# Reading a minibinder's interface with a Nematocida histone-fold protein

The surface this binder covered was mostly helical: a long central helix, the shorter helices flanking it, and the target's N-terminal segment. That target was a CBF/NF-Y/archaeal histone domain-containing protein from Nematocida, and the binder had 94 residues. Nothing here was measured experimentally; every structure and binding effect was a computational prediction.

The target sequence: MKQSDRLLPVANVAGIMKRSIPVSAKISKEAKEMMQHAASEFIAFITCKAQDLCKIEKRKTLTGDDLILSMDQLGMPSHADAGRRALYKLKEGLQYEQGISAMSQMPPVHWKSYH

The starting binder, our first working design: MLEFRFVNGMTIKEQKELLSKGGDNGPENQILFDSLIPEFIKIHMKLVKKTVEEKLESGEIKKKEIIIVADELLEKYIEEDPFYKALLEFYKNN

Co-folded model of the target and the binder:
Amino acid sequence: MKQSDRLLPVANVAGIMKRSIPVSAKISKEAKEMMQHAASEFIAFITCKAQDLCKIEKRKTLTGDDLILSMDQLGMPSHADAGRRALYKLKEGLQYEQGISAMSQMPPVHWKSYH
Amino acid sequence: MLEFRFVNGMTIKEQKELLSKGGDNGPENQILFDSLIPEFIKIHMKLVKKTVEEKLESGEIKKKEIIIVADELLEKYIEEDPFYKALLEFYKNN
């Protein structure tokens, strides 16, 4: 197994970084790689904890609540709150298209009100 | 210094497959996955100012301030950050 298979695509990470800062700001290769590794570890971390929660409850399927509870139990309440907001919008909207997220690609997501 | 160990040993593809196996929750899990990554990047990216020097055609040196994304994990960032603190605690116990 290649180590790169454990990492989010750096181009996707860099794209998100670029949209989150002033246009004039510079992003080095080192900064892109640092954030790539950190974000990749974050996902592995919460997924690992969510799997443990499922095993404790003797369930075979992960839920969004398992991921959110994982972040709370790991001491990351701000991230858990962000997850709750995302799930609340999804459940309330009922109009969200499943196809965009289910294609196993990371769609570009803008963290401000831009969509 | 903090080095990432990839705590679950899974590829990104394997993690997405695990999330999609949530049955009726598969699309929900994928949307959450796609939402949390940009939020993580926004929260943990640090902007810092850096002074650089530009040599003009006249030979004159002009100092210029630019904004960069921090490209190293300073200890103060780690100590203040709930994610890095939680990760380090996990590494100590595992």

Each mutant was made from the working design of the moment and compared with it. Replacements always refer to the binder.

## 1. G22S

We began in the binder's first helix, where Gly22 grazed the target's Thr61 and Leu62. With G22S engineered in, the target was predicted to find an essentially unchanged partner. Serine rested against Leu62 and hydrogen-bonded to its backbone, but binder Asn8 lost target Cys48. A new hydrogen bond brought no evident gain, and we kept glycine.

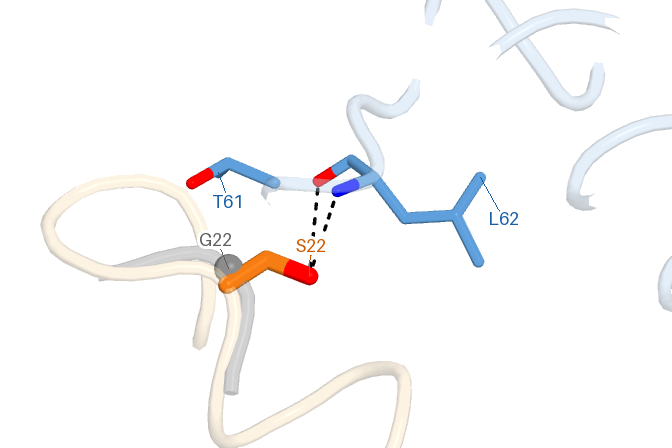
G22S beside target Thr61 and Leu62, with the old side chain gray, the new one orange and target residues blue. Here and below, any dashes link polar atoms that lie close in one sampled model; the text follows the consensus of the predictions, so the two can differ.

## 2. D34E

Asp34, in the binder's second helix, had no lasting contact with the target. In this model, D34E appeared to leave binding no better or worse. Glutamate found no partner either, so the same charge on a longer arm probably mattered little. Aspartate stayed.

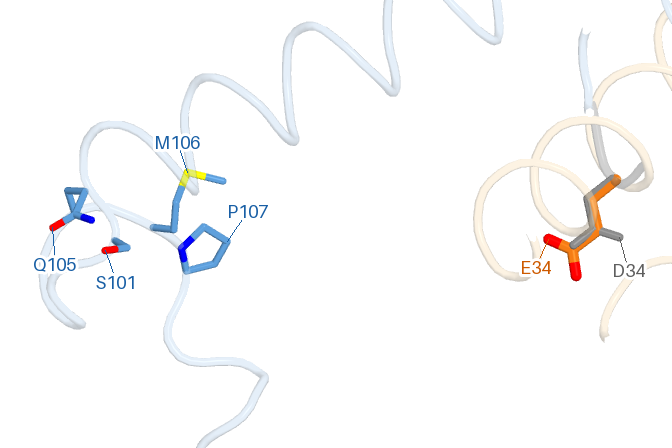
D34E with target Ser101, Gln105, Met106 and Pro107.

## 3. L18R/N29E/F40K/P82L

Binder Leu18 lay against target Gln51 and Leu62, while binder Asn29 hydrogen-bonded to the backbone of Leu62 and Gly64. The binder's Phe40 sat among target Met35, Ala38, Ala39 and Phe42, and its Pro82 brushed Gly75 and Met76.

Computed binding was far weaker, and the mutant was dropped. No reliable bound arrangement emerged. Putting lysine's charge in a hydrophobic site was a plausible cause, though the replacements could not be separated.

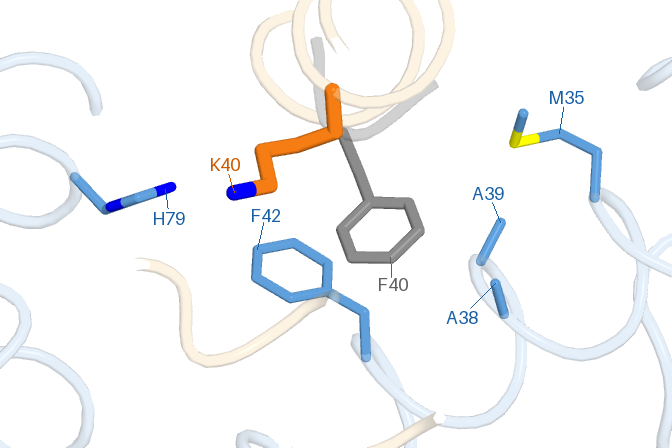
F40K with target Met35, Ala38, Ala39, Phe42 and His79.

## 4. P27K/E39Y/M45D/A70P

In the binder's second helix, Pro27 had no steady partner, Glu39 touched target Ala82, and Met45 leaned on target Met17 and Ile21. Its third-helix Ala70 skimmed target Ala31 and Met34.

The target was predicted to find this a much looser partner, so we discarded it. Lys27 reached target Leu90 and Tyr39 added target His79, but Asp45 and Pro70 held nothing. Losing methionine's hydrophobic packing, or putting proline in a helix, may have outweighed those additions.

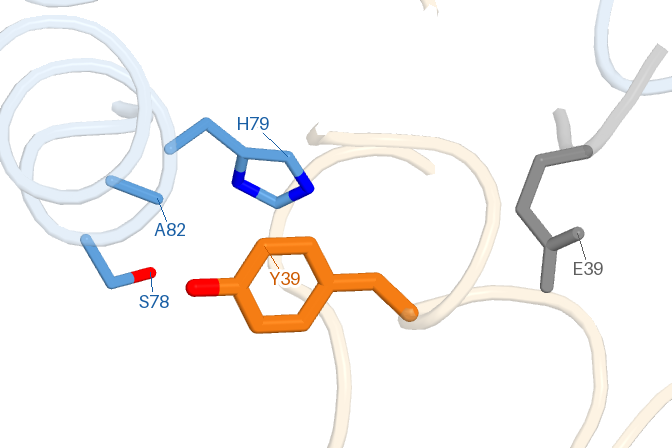
E39Y with target Ser78, His79 and Ala82, the old binder laid onto the new pose.

## 5. F6N/N8W/F40T/M45G

In the binder's opening loop, Phe6 touched target Gln3, Arg6 and Leu7, with a backbone hydrogen bond to Glu41. Binder Asn8 bonded to the backbone of target Ala44, and the binder's Phe40 and Met45 filled the hydrophobic sites we just met.

This combination appeared to leave the modelled binder far worse at binding, and was rejected. It could not be placed on the target with confidence, perhaps because so much nonpolar surface vanished at once.

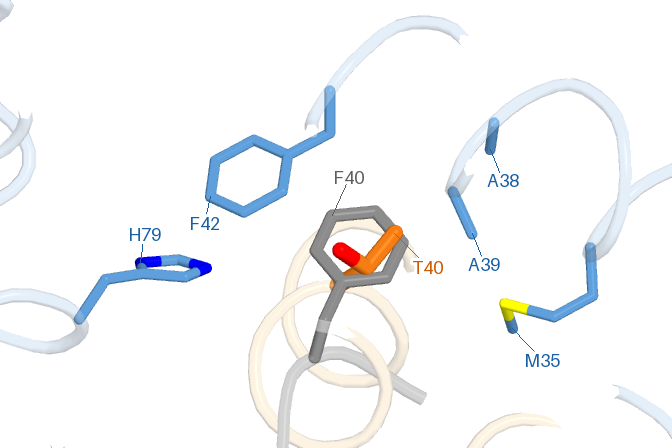
F40T with target Met35, Ala38, Ala39, Phe42 and His79.

## 6. Q30R

Gln30, in the binder's second helix, made no persistent target contact. Computed binding for Q30R was about the same. Arginine also went unpartnered, which suggested that its positive charge had little to act on. We retained glutamine.

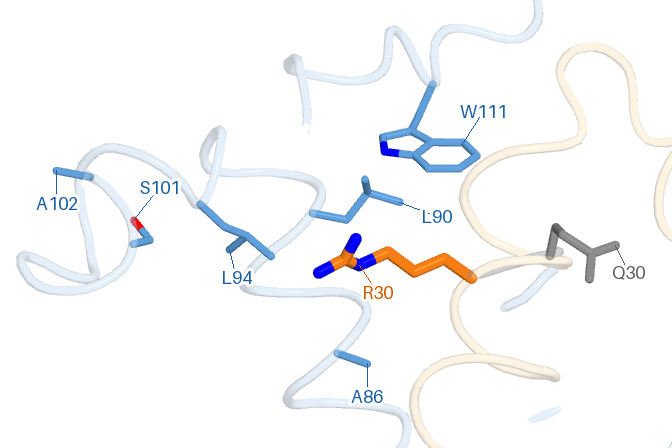
Q30R with target residues including Ala86, Leu90, Leu94 and Trp111.

## 7. F6H/T11E/F40W/A86E

Alongside Phe6 and Phe40, on the target's N-terminal segment and central helix, this mutant changed binder Thr11, which touched target Met1 and Asp5, and binder Ala86, which rested on target Phe45.

The prediction was a far looser partner, and we set it aside. No trustworthy complex was obtained. Tryptophan may have been too bulky, or the glutamates unwelcome beside an aspartate and an aromatic ring; no single cause was isolated.

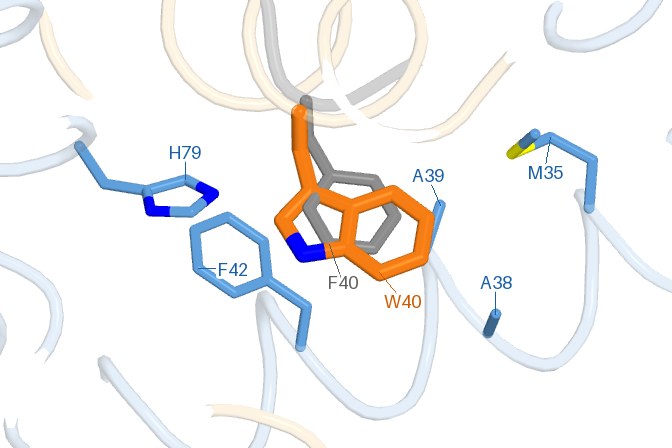
F40W with target Met35, Ala38, Ala39, Phe42 and His79.

## 8. V7G/M10K/I66V/L87V

Binder Val7 lay on target Ala44 and Phe45, and binder Leu87 on Glu41 and Phe45. The binder's Met10 only grazed target Arg6 and Gln51, as its Ile66 did Lys26.

In the model, the mutant appeared worse at binding and was not kept. Gly7 retained a backbone bond to target Glu41 but lost its packing, and neighbouring Asn8 let go of target Ala44. Val87 kept only Phe45, while Lys10 and Val66 offered little. A more flexible loop was one possible explanation.

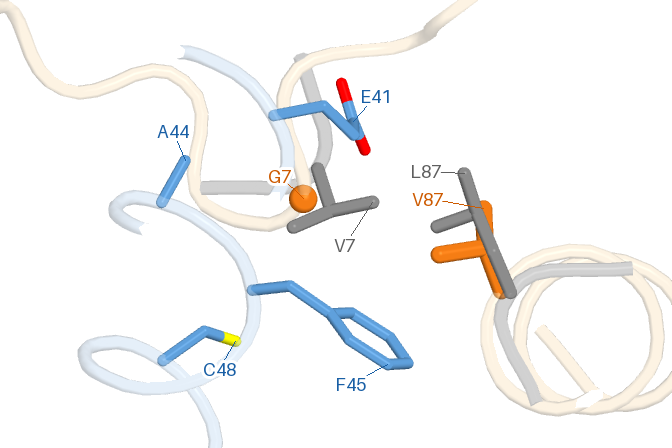
V7G and L87V with target Glu41, Ala44, Phe45 and Cys48.

## 9. S35D

Ser35, in the binder's second helix, just reached target Ala86. The calculation gave S35D essentially unaltered binding. Aspartate sat more fully against that alanine, which offered no complementary charge, while binder Asn8 and Leu32 lost target Cys48 and Leu67, respectively. Serine remained.

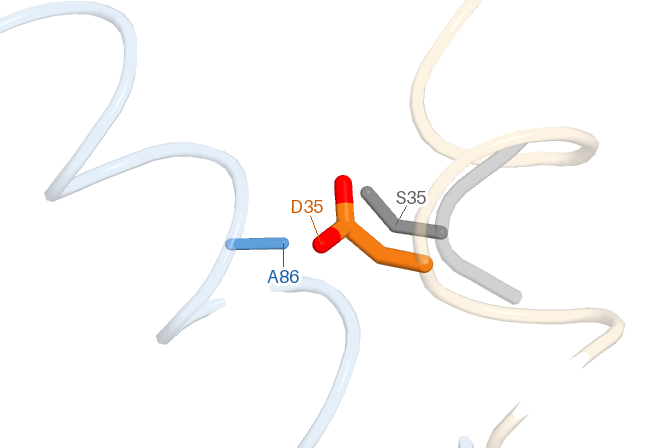
S35D beside target Ala86.

## 10. N8E/I37V/L47F/F90Q

Binder Asn8 held target Ala44 and Cys48. The binder's Ile37 contacted target Leu8 and Ile43, its Leu47 met Ile21, and its Phe90 lay on Phe45.

Given these replacements, the target was expected to find a much looser partner, and the working design stood. Glu8 lost its contacts, whereas Val37, Phe47 and Gln90 kept their predecessors' neighbours. Glutamate cannot donate asparagine's side-chain hydrogen bond, and glutamine probably covered target Phe45 less well than a ring; either could have contributed.

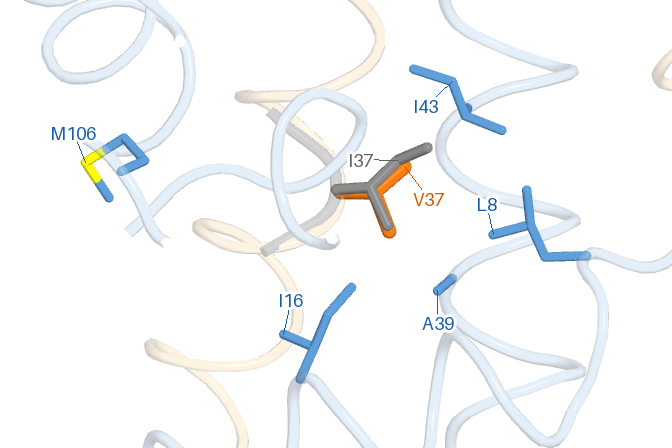
I37V with target Leu8, Ile16, Ala39, Ile43 and Met106.

## 11. D34S

We returned to the binder's unpartnered Asp34. D34S appeared to make modelled binding neither better nor worse. Serine only brushed target Trp111, amid small gains and losses elsewhere. With both glutamate and serine tolerated, neither length nor charge seemed important here. We kept aspartate.

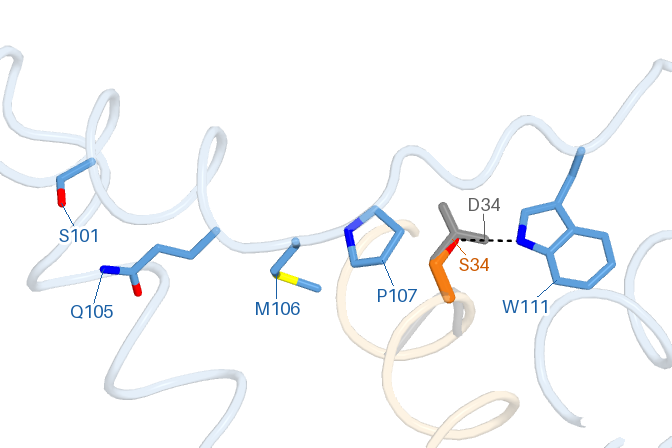
D34S with target Ser101, Gln105, Met106, Pro107 and Trp111.

## 12. I12D/N29I/L32W/A70R

Binder Ile12 nestled against target Arg6, Leu7 and Leu8, sharing a backbone bond with Asp5. Binder Asn29 bonded to the backbone of target Leu62 and Gly64, and binder Leu32 met Gly64, Leu67, Gly83 and Leu87. The binder's Ala70 was marginal.

Computed binding was weaker, and we moved on without this mutant. Trp32 added target Ile68 and Met71 and bonded to Gly83's backbone, while Arg70 stayed marginal. But Asp12 disengaged, Ile29 kept packing without hydrogen bonds, and binder Asn8 came loose. Those losses probably outweighed the larger ring.

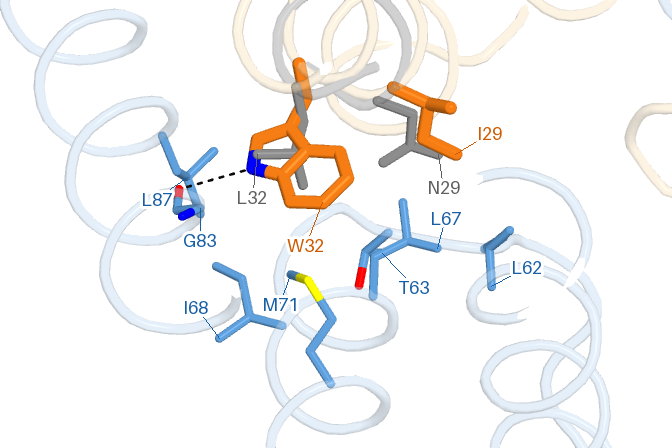
L32W and N29I with target residues including Leu62, Thr63, Leu67, Met71 and Gly83.

## 13. K21R

Lys21, in the binder's first helix, made glancing contact with target Thr61. With K21R, the target was predicted to find much the same partner. Arginine was equally peripheral, as might be expected of another long, positive side chain. Lysine stayed.

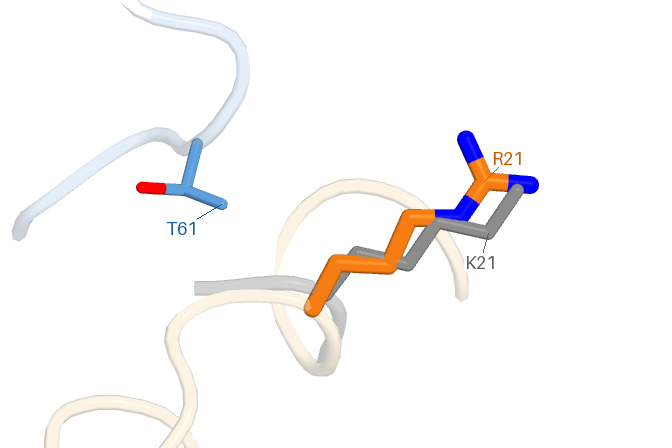
K21R beside target Thr61.

## 14. F4M

Phe4, in the binder's opening loop, lay on His37, Ala38 and Glu41 of the target's central helix. In this model, F4M appeared to leave the binder far better at binding, and it became the working design.

Methionine kept the same neighbours. Elsewhere, binder Leu2 reached target Met34, binder Gly9 made a backbone bond to Arg6, and binder Gln15 met Thr47, although some other contacts lapsed. A flexible side chain may have let the loop settle, but the contacts did not clearly explain so large a gain.

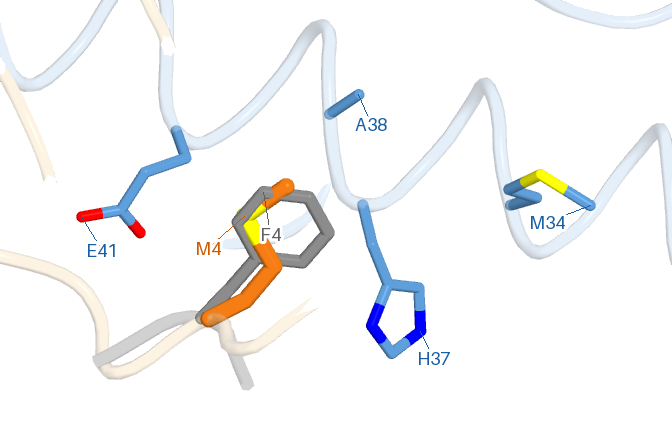
F4M with target Met34, His37, Ala38 and Glu41.

## 15. I31E

Ile31, in the binder's second helix, rested on target Leu90. Computed binding for I31E was practically unaltered. Glutamate still touched that leucine, perhaps through its methylene groups with the charge left in water. Binder Gly9 lost its bond to target Arg6 at no evident cost. We retained isoleucine.

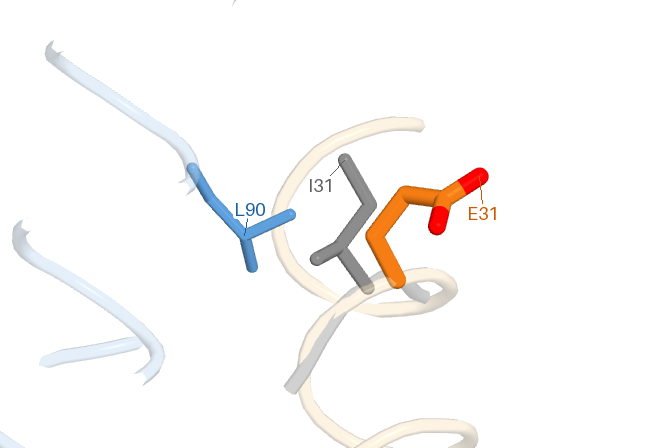
I31E beside target Leu90.

## 16. M4F/P27K/P38A/K46D

Binder Met4 sat on target His37, Ala38 and Glu41. In the binder's second helix, Pro38 touched target Ile16, while Pro27 and Lys46 had no steady partners.

The target was predicted to find this mutant a tighter partner, and it became the working design. Phe4 and Ala38 kept the same neighbours, and Lys27 remained free. Asp46 hydrogen-bonded to target Ser20, and binder Gln15 to target Thr47. Those bonds, or a helix steadied by removing prolines, may have helped, but no replacement could claim the credit alone. Methionine at position 4 was evidently dispensable in this setting.

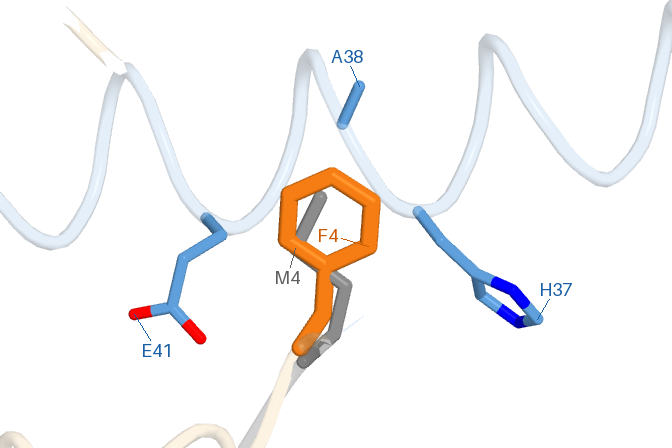
M4F with target His37, Ala38 and Glu41.

## 17. F4R/Q15S/E28Y/A86W

The binder's Phe4 again covered the central helix, and its Gln15 touched target Ala44 and bonded to Thr47. Binder Glu28 lay along target Leu87, Leu90 and Lys91, and binder Ala86 on Phe45.

Modelled binding appeared far worse, so none of this was carried forward. Arg4 barely reached target Glu41, and binder Phe6 lost its backbone bond there. Ser15 touched Thr47 without bonding. Tyr28 shifted to target Leu90 and Leu94, and Trp86 added Leu74. The extra aromatic bulk seemingly could not repay a loosened loop.

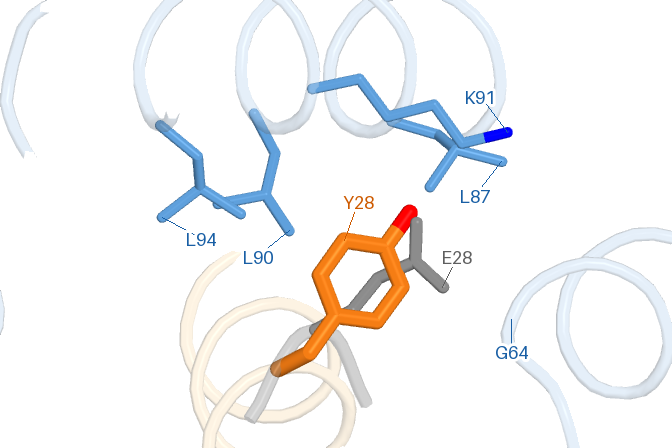
E28Y with target Gly64, Leu87, Leu90, Lys91 and Leu94.

## 18. L18F/I41V/D81L/P82F

Binder Leu18 touched target Gln51 and Leu62, and binder Ile41 sat among Val13, Ile16, Met17, Met35 and Ala39. The binder's Asp81 hydrogen-bonded to target His79, while its Pro82 skirted Gly75 and Met76.

Computed binding was much weaker, and the mutant was rejected. Phe18 gained target Thr47 and Ala50, but Val41 lost Val13 and Ala39, and Leu81 gave up His79. Phe82 moved onto target Ala38, Glu41 and Phe42, possibly crowding binder Phe6, whose backbone bond to Glu41 disappeared. An underfilled hydrophobic site and lost hydrogen bonds were plausible costs.

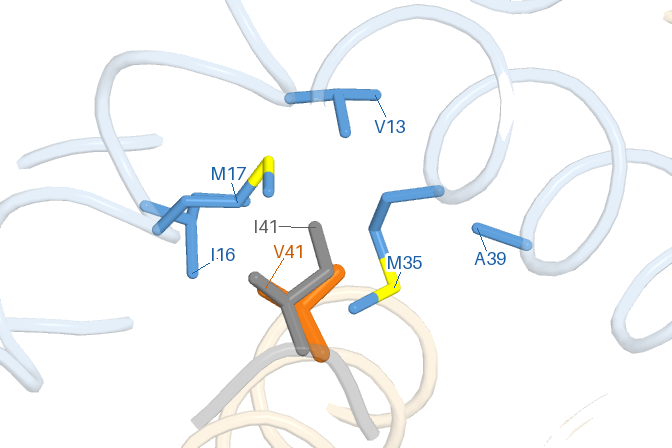
I41V with target Val13, Ile16, Met17, Met35 and Ala39.

## 19. L87V

Leu87, in the binder's fourth helix, contacted target Glu41 and Phase45's aromatic ring. With L87V alone, the predicted partner was about unchanged, and leucine stayed. Valine kept both contacts, so a smaller hydrophobe seemed sufficient. That hinted that mutant 8 had suffered from its other replacements, although its background differed.

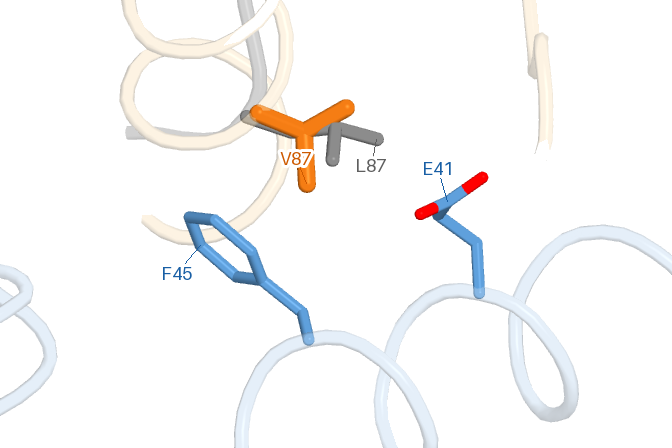
L87V with target Glu41 and Phe45.

## The resulting design and what the predictions favored

The best design was mutant 16, with a confidently modelled interface and far better predicted binding than the start. Because position 4 had returned to phenylalanine, its net replacements were P27K/P38A/K46D.

Its sequence: MLEFRFVNGMTIKEQKELLSKGGDNGKENQILFDSLIAEFIKIHMDLVKKTVEEKLESGEIKKKEIIIVADELLEKYIEEDPFYKALLEFYKNN

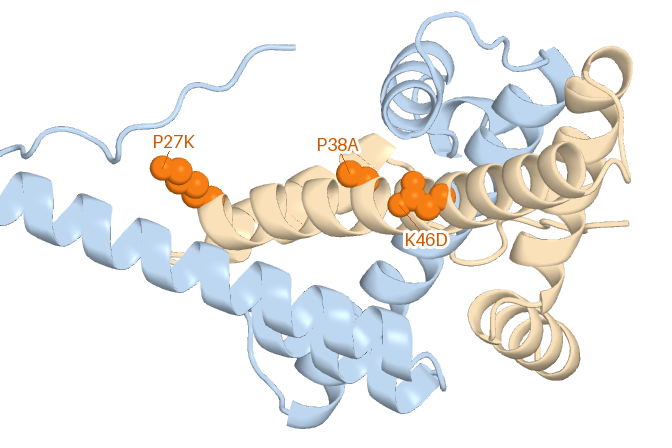
The whole final complex, with the target pale blue, the binder pale orange and side chains that differ from the start as orange spheres.

The predictions favored a hydrophobic second helix, with binder Ile37, Phe40, Ile41 and Met45 covering the target's Leu8, Ile16, Met17, Met35, Phe42 and Ile43. They also favored a well-seated N-terminal region: phenylalanine or methionine at binder position 4, with Phe6 and Ile12 against the target's first residues. Target Phe45 was covered by the binder's nonpolar Ala86, Leu87 and Phe90, with valine acceptable at 87.

Around that core, the preferred design placed hydrogen-bonding side chains: binder Gln15 to target Thr47, Asn29 to the backbone of Leu62 and Gly64, Asp46 to Ser20, and Asp81 to His79. Binder positions 21, 22, 30, 31, 34 and 35 tolerated the replacements tried, without predicted gain.

Most warnings came from combined replacements, so they remained inferences. The predictions disfavored charging or shrinking the hydrophobic core, loosening the opening loop, and adding bulky rings at the expense of existing packing and hydrogen bonds.